# Shaping a minibinder for the Citron kinase PH domain

The starting design is an 82-residue minibinder that rests its strands, loops and first helix against the PH domain of human Citron Rho-interacting kinase.

Target sequence: SLHLEGWMKVPRNNKRGQQGWDRKYIVLEGSKVLIYDNEAREAGQRPVEEFELCLPDGDVSIHGAVGASELANTAKADVPYILKMESHPHTTCWPGRTLYLLAPSFPDKQRWVTALESVVA

Starting binder: MRLEVSLRRGKPEAADGEHRYVELRAILEDGRTITAVAITANEALVMLVKEALAHGEPSLVEEIRRLAEEVRRRVEELIRAQ

Modelled complex:
């Protein structure tokens, strides 16, 4: 049903916190977000991560804007292009509880926010 | 507090043409600054409230809300001046 894909950046995290951004190929397929290291729709490649947005007892929020202080090592000029998906505490165990995506343009960000909001609504 | 409103050049895109973003800079009485950036004035105002709370300044929320319409008008003026 709903499908969107494209290159975006995700936070590179270690035990000292966010240390920059990594370019990943992001796929929205139905109610799932799949993250690949490359344009990994070639035969047999698995996503690095997979997130289900519509868990039976889940509650995911999509935010089309983030605060400048939410992320370390992030240029001020990048902040307007960041969206986040936040899973509320009583409902989820995905890594990081919050996924930030840095879109390459404002139209791309809005396209992704709109698509993600339609899935979690 | 005193609130400064700016338009900044954003990321260009080959397909998008012109890009810009709003910067709000709140200057507190003790000299600290709280900054919020977003594509639109409304988003920037929302982010400024969130930044004020994150910096332990909940008393600024009402002041930011009182200034909201003035910020929107200032952003419109800045856009027209480009």
């Amino acid at each position: 049903s709903l499908h969107l894909e494209g290159w975006m950046k995700v936070p590179r995290n270690n035990k000292r916190g966010q240390q920059g951004w990594d370019r990943k190929y992001i796929v929205l397929e139905g109610s799932k977000v799949l993250i690949y290291d490359n344009e990994a729709r070639e035969a047999g490649q698995r996503p690095v991560e997979e997130f289900e947005l519509c868990l039976p007892d889940g509650d995911v929020s999509i935010h089309g804007a983030v605060g400048a202080s939410e992320l370390a090592n992030t240029a001020k000029a990048d902040v307007p292009y960041i969206l986040k998906m936040e899973s509320h505490p009583h409902t989820t165990c995905w890594p990081g509880r919050t996924l930030y995506l840095l879109a390459p343009s404002f139209p791309d960000k809005q396209r992704w926010v709109t698509a993600l909001e339609s899935v979690v609504a | 507090m005193r609130l400064e409103v700016s338009l900044r050049r954003g990321k260009p895109e080959a397909a998008d043409g012109e890009h810009r973003y709003v910067e709000l800079r709140a200057i507190l009485e003790d000299g600290r600054t709280i900054t919020a950036v977003a594509i639109t004035a409304n988003e920037a105002l929302v982010m400024l409230v969130k930044e004020a709370l994150a910096h332990g300044e909940p008393s600024l929320v009402e002041e930011i809300r009182r200034l909201a319409e003035e910020v929107r008008r200032r952003v419109e003026e800045l856009i027209r001046a480009q």

Binder Y21, V37 and I39 surround target P80, while binder K11 and E23 form salt bridges with target D78 and K76, respectively. On the binder's helix, M47 covers target A65 and V66, and E51 hydrogen-bonds to target A68 and S69. All structures and outcomes here are computed, not measured.

## Round 1: G10->W/I39->Y

Q: What do two added aromatic rings, G10->W/I39->Y, do to the starting design?

A: They are predicted to be severely damaging. Binder G10 only grazes target Y81, while I39 nestles against target P80, Y81 and F106. Larger groups may crowd this patch, but the variant has no reliable pose to confirm that.

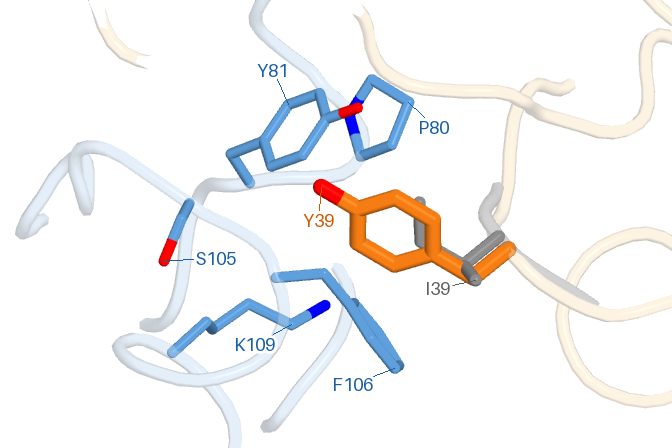
I39->Y overlaid on the earlier pose, with the old side chain gray, the new one orange, and target residues including P80, Y81 and F106 blue. Only one of the repeated predictions is pictured each time, with dashes for its possible hydrogen bonds; a bond that most other predictions lack is treated as absent in the text.

## Round 2: E13->F/E51->V

Q: What if two glutamates turn hydrophobic, as in E13->F/E51->V?

A: The prediction is damaging, so the starting design stays. Binder E13 originally touches target S105, and E51 bonds to target A68 and S69. Valine's side chain cannot make those bonds, a possible cause, though the variant's placement is uncertain.

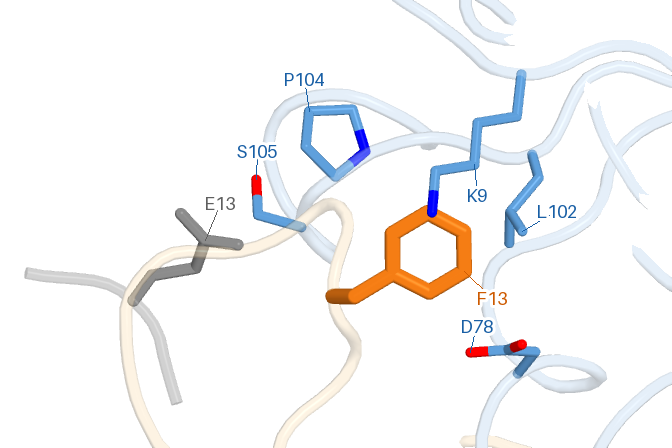
E13->F on the earlier pose, near target L102, P104 and S105.

## Round 3: E13->S/A14->M

Q: How does the design respond to E13->S/A14->M in its loop?

A: This pair is predicted to be strongly advantageous and becomes the running best. Binder S13 trades the glutamate's contact with target S105 for hydrogen bonds to K9 and D78. Where alanine had no steady partner, binder M14 reaches target W7, M8, K9, L102 and P104, a largely nonpolar patch that plausibly suits flexible methionine.

The pose also shifts: binder K11 lets go of target D78 and Y81, while binder P12 and H19 engage that tyrosine. Neither change can take sole credit.

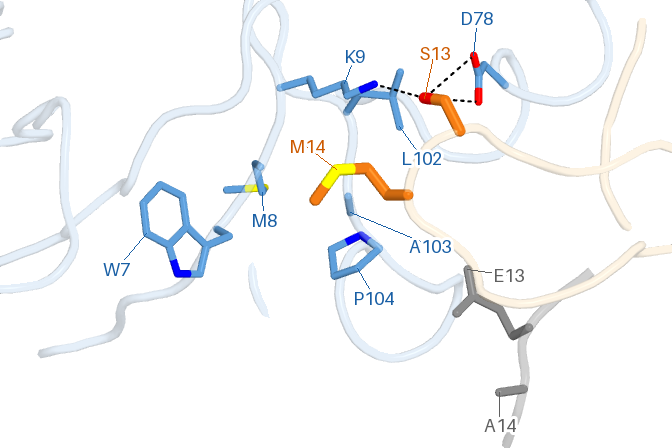
E13->S/A14->M, with the old binder laid onto the new pose, beside target W7, K9, D78 and L102.

## Round 4: Y21->F/I39->V/E51->D

Q: Each change in Y21->F/I39->V/E51->D trims a side chain slightly; what follows?

A: Together they are predicted to be very damaging. In the running best, Y21 lies against target K76 and A77, I39 against P80, Y81 and F106, and E51 bonds to A68 and S69. Reach may matter, but no dependable pose shows where.

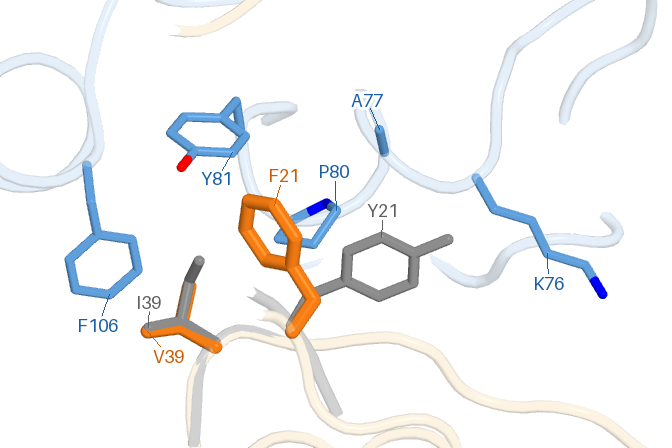
Y21->F/I39->V on the earlier pose, with target K76, A77, P80 and F106.

## Round 5: M14->Q/E51->R

Q: What should we expect from M14->Q/E51->R?

A: A heavily damaging effect is predicted, with no trustworthy placement. Glutamine brings a polar amide to methionine's patch around target W7 and L102, and arginine reverses the charge facing target A68 and S69. Either could be responsible.

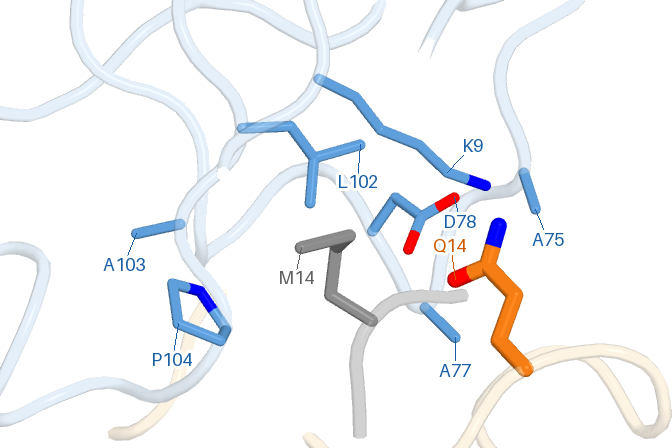
M14->Q superimposed on the earlier pose, near target K9, L102 and P104.

## Round 6: M14->F/E51->H

Q: And with rings at those positions, M14->F/E51->H?

A: These too are predicted to be strongly damaging. Of methionine's partners, binder F14 keeps only target P104, and binder H51 skims target V66 and G67 without glutamate's hydrogen bonds. A new salt bridge from binder E43 to target K109 apparently cannot compensate.

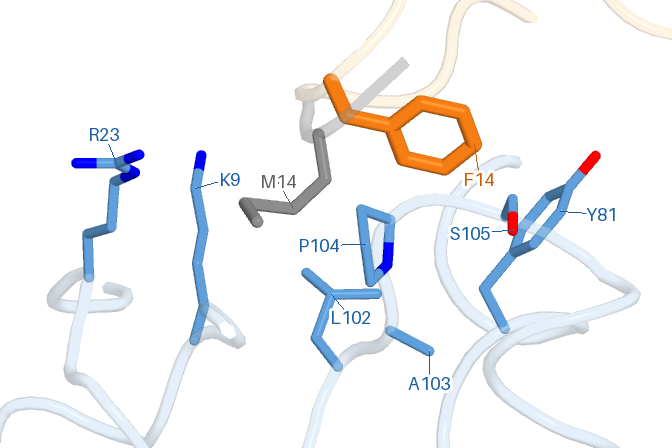
M14->F beside target K9, L102 and P104.

## Round 7: P12->V/T35->W

Q: How does P12->V/T35->W, spanning a loop and the third strand, fare?

A: It is predicted to be damaging. Binder V12 retains proline's contact with target Y81, and W35 meets target A68 and K76 where threonine hardly reached. However, binder S13 loses its bond to target K9, perhaps because proline helps hold the loop's shape.

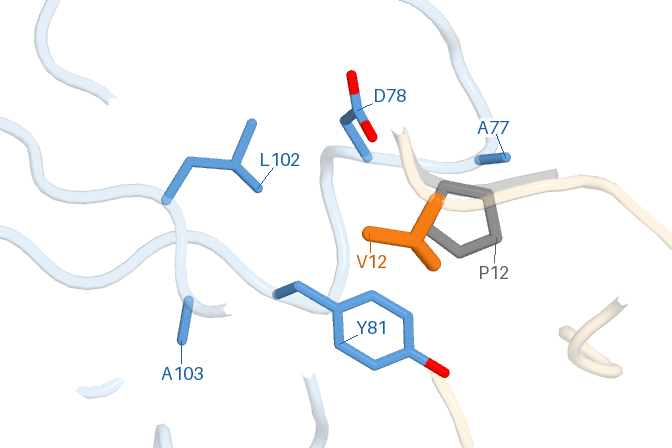
P12->V with target A77, D78 and Y81.

## Round 8: K11->M/E51->S

Q: What happens when K11->M/E51->S removes two charges?

A: The computed effect is damaging. Binder residue 11 only brushes target A77 either way, whereas S51 loses glutamate's hold on target G67, A68 and S69. Serine is probably too short to span that gap.

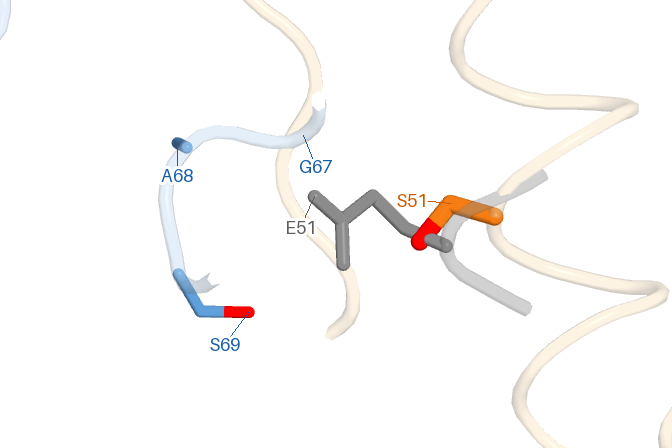
E51->S opposite target G67, A68 and S69.

## Round 9: M14->S/D16->G

Q: What comes of smaller loop residues, M14->S/D16->G?

A: They are predicted to be highly damaging. Binder S14 touches target L102 and bonds to the A103 backbone, but gives up W7, M8, K9 and P104. Binder residue 16 has no steady partner in either form. Lost packing is the likely cause, although glycine may also loosen the loop.

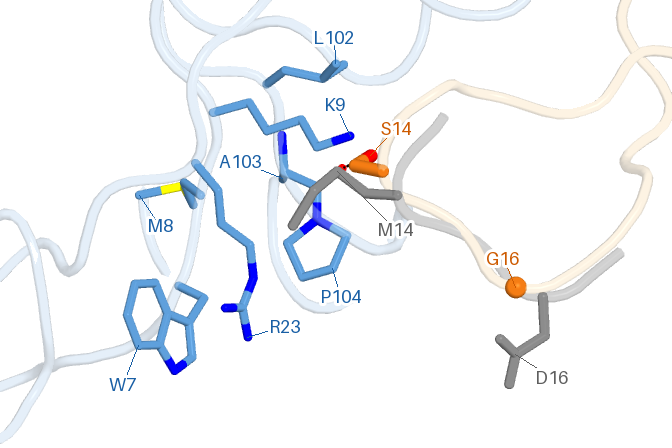
M14->S/D16->G near target W7, M8, L102 and A103.

## Round 10: S13->Y/M14->L

Q: Where does S13->Y/M14->L take the design?

A: The pair is predicted to be sharply damaging. Binder Y13 leans on target M8 and K9 but lacks serine's bonds to K9 and D78, while binder L14 holds only target P104. Hydrophobicity alone seems insufficient here, though the neighbouring tyrosine may be displacing leucine.

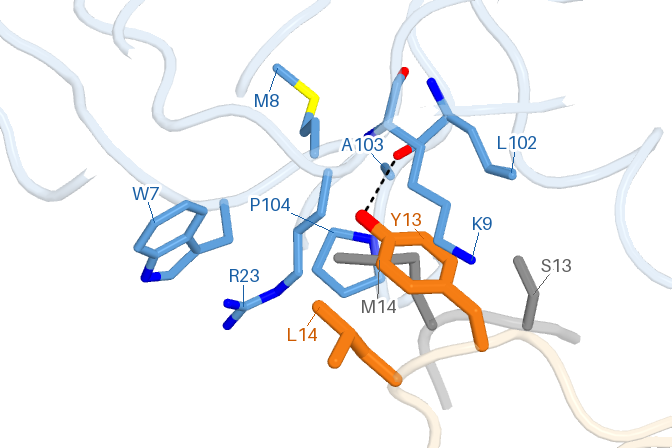
S13->Y/M14->L against target M8, K9 and P104.

## Round 11: G10->M/E51->Y

Q: What about the larger side chains of G10->M/E51->Y?

A: The forecast is very damaging. Binder M10 gains packing with target K76 and A77, and Y51 keeps target G67 and A68 but drops the S69 bond. Binder M14, Y21 and V37 also lose target W7, K76 and V79, respectively, suggesting that the added bulk disturbs the wider fit.

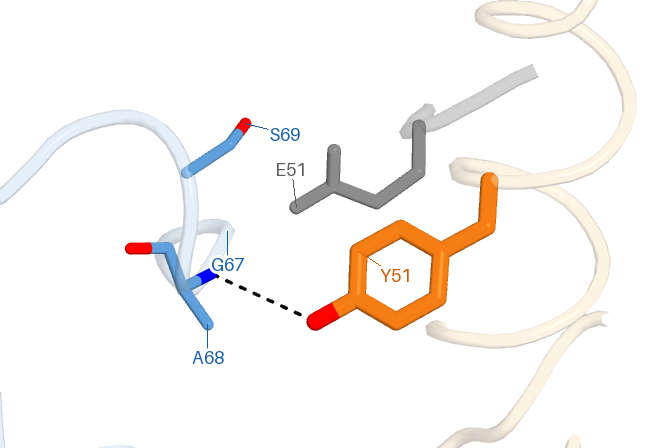
E51->Y alongside target G67, A68 and S69.

## Round 12: A38->Q/I39->R

Q: What if two nonpolar neighbours become polar through A38->Q/I39->R?

A: This is predicted to be advantageous, and both changes carry forward. Like alanine, binder Q38 grazes target P80, now also skimming A65, V66 and V79. Binder R39 keeps isoleucine's contacts with target P80 and F106, presumably through its long hydrocarbon stem, but loses Y81. Small packing gains elsewhere, such as binder M47 on target G67, leave the cause unclear.

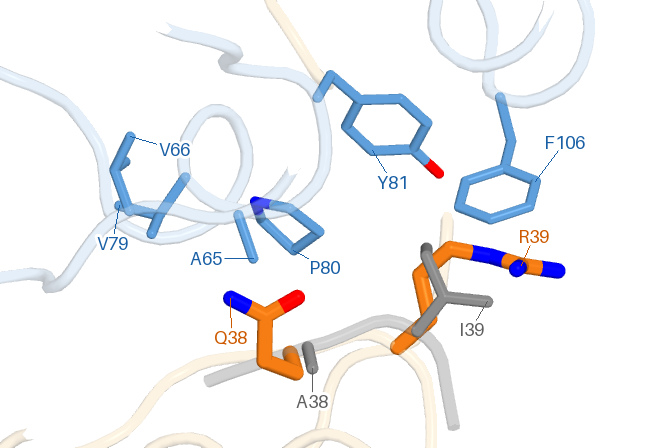
A38->Q/I39->R with target V66, P80, Y81 and F106.

## Round 13: Q38->F/E43->R/E51->D

Q: How does Q38->F/E43->R/E51->D compare with the new running best?

A: It is predicted to be severely damaging. Beforehand, binder Q38 and E43 make only glancing contacts, while E51 bonds to target S69. Aspartate may fall short of that partner, but three changes and an unresolved pose prevent a firm explanation.

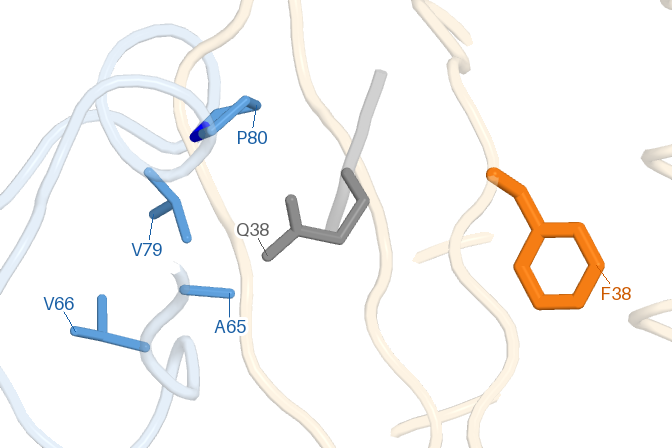
Q38->F laid over the earlier pose, by target A65, V66, V79 and P80.

## Round 14: S13->W/R39->I

Q: What results from S13->W/R39->I, which adds tryptophan and restores isoleucine?

A: A strongly damaging outcome is predicted. Binder I39 regains target Y81, and W13 spreads across target M8, K9, R23 and L102 through P104. Yet serine's side-chain bonds to target K9 and D78 vanish, and binder M14 loses target W7 and M8. Tryptophan may compete with methionine for the same surface.

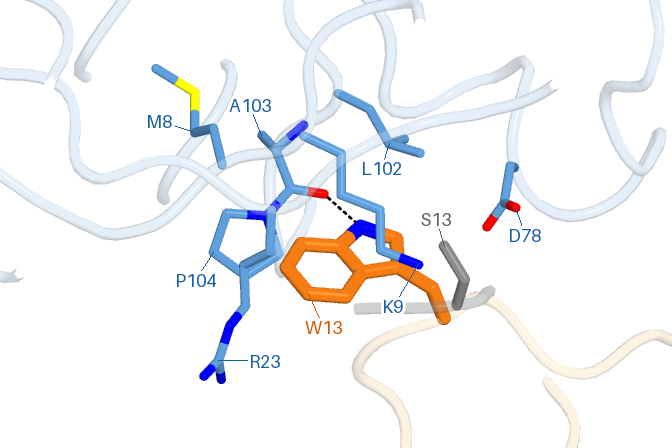
S13->W among target M8, K9, R23, D78 and L102.

## Round 15: R8->K/G10->A/N42->D

Q: What do the modest substitutions R8->K/G10->A/N42->D add up to?

A: They are predicted to be advantageous, giving a new running best. Binder K8, unlike the uninvolved arginine, sits near the like charge of target K76. Binder A10 still just brushes target A77, and residue 42 remains without a steady partner. Binder R39 picks up target Y81 as P12 loses target A77. These contacts do not explain the gain; alanine might steady the first strand.

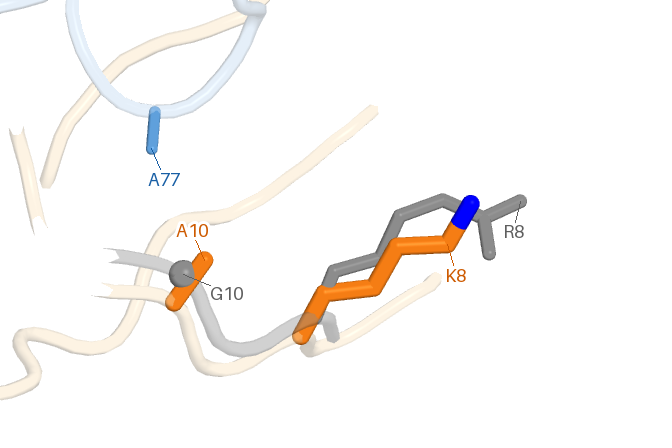
R8->K/G10->A shown with target A77.

## Round 16: Y21->F/E51->W/H55->Y

Q: What is the effect of the aromatic set Y21->F/E51->W/H55->Y?

A: It is predicted to be highly damaging, and the running best stands. Binder Y21 loses its hydroxyl beside target K76 and A77, peripheral H55 grows, and tryptophan replaces the carboxylate bonded to target A68 and S69. That replacement is a plausible culprit, though no credible pose emerges.

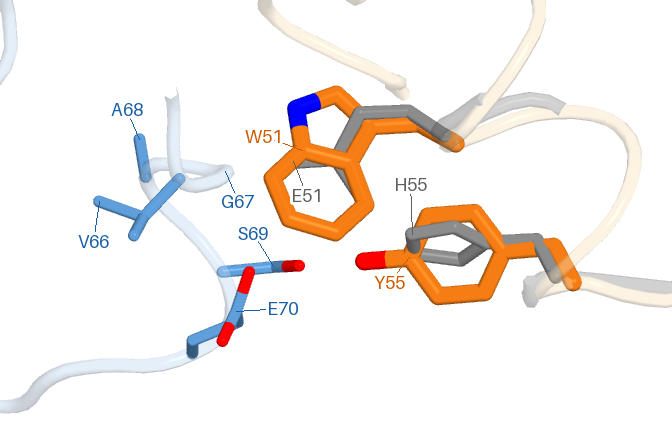
E51->W/H55->Y on the earlier pose, facing target G67, A68 and S69.

## The resulting design

The best design overall combines rounds 3, 12 and 15, carrying R8->K/G10->A/E13->S/A14->M/A38->Q/I39->R/N42->D. It is predicted to bind far better than the start, with a confidently modelled interface.

Final binder: MRLEVSLKRAKPSMADGEHRYVELRAILEDGRTITAVQRTADEALVMLVKEALAHGEPSLVEEIRRLAEEVRRRVEELIRAQ

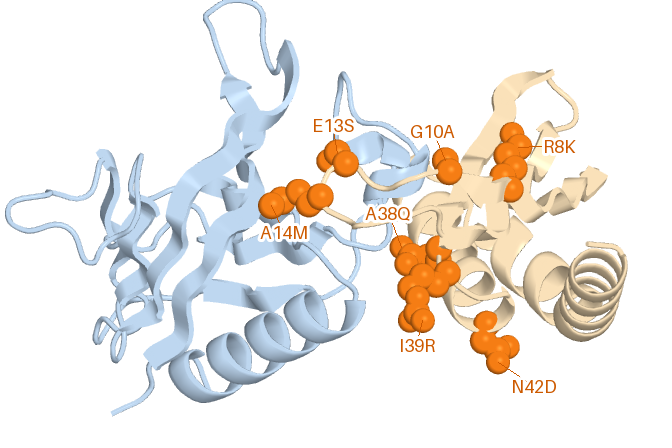
The final complex, with the target pale blue, the binder pale orange, and side chains that differ from the start as orange spheres.

## What this target wants

The predictions favor a small hydrogen-bonding residue at binder position 13, serving target K9 and D78, next to a flexible methionine at 14 that covers the target patch from W7 to K9 and L102 to P104. They also favor glutamate at binder position 51, reaching target A68 and S69. Every variant replacing it fares worse, though each carries other changes too.

Between these anchors, the favored binder keeps P12 and H19 on target Y81, aromatic Y21 and acidic E23 at target K76, and V37 and R39 packed around target P80. Hydrophobic binder M47 covers target A65 through G67.

The predictions discourage bulky residues at binder positions 10 and 13, exchanging methionine at 14, and shortening, enlarging or reversing the charge of the glutamate at 51. Added contact appears to be worth little when it costs the hydrogen bonds and packing already in place.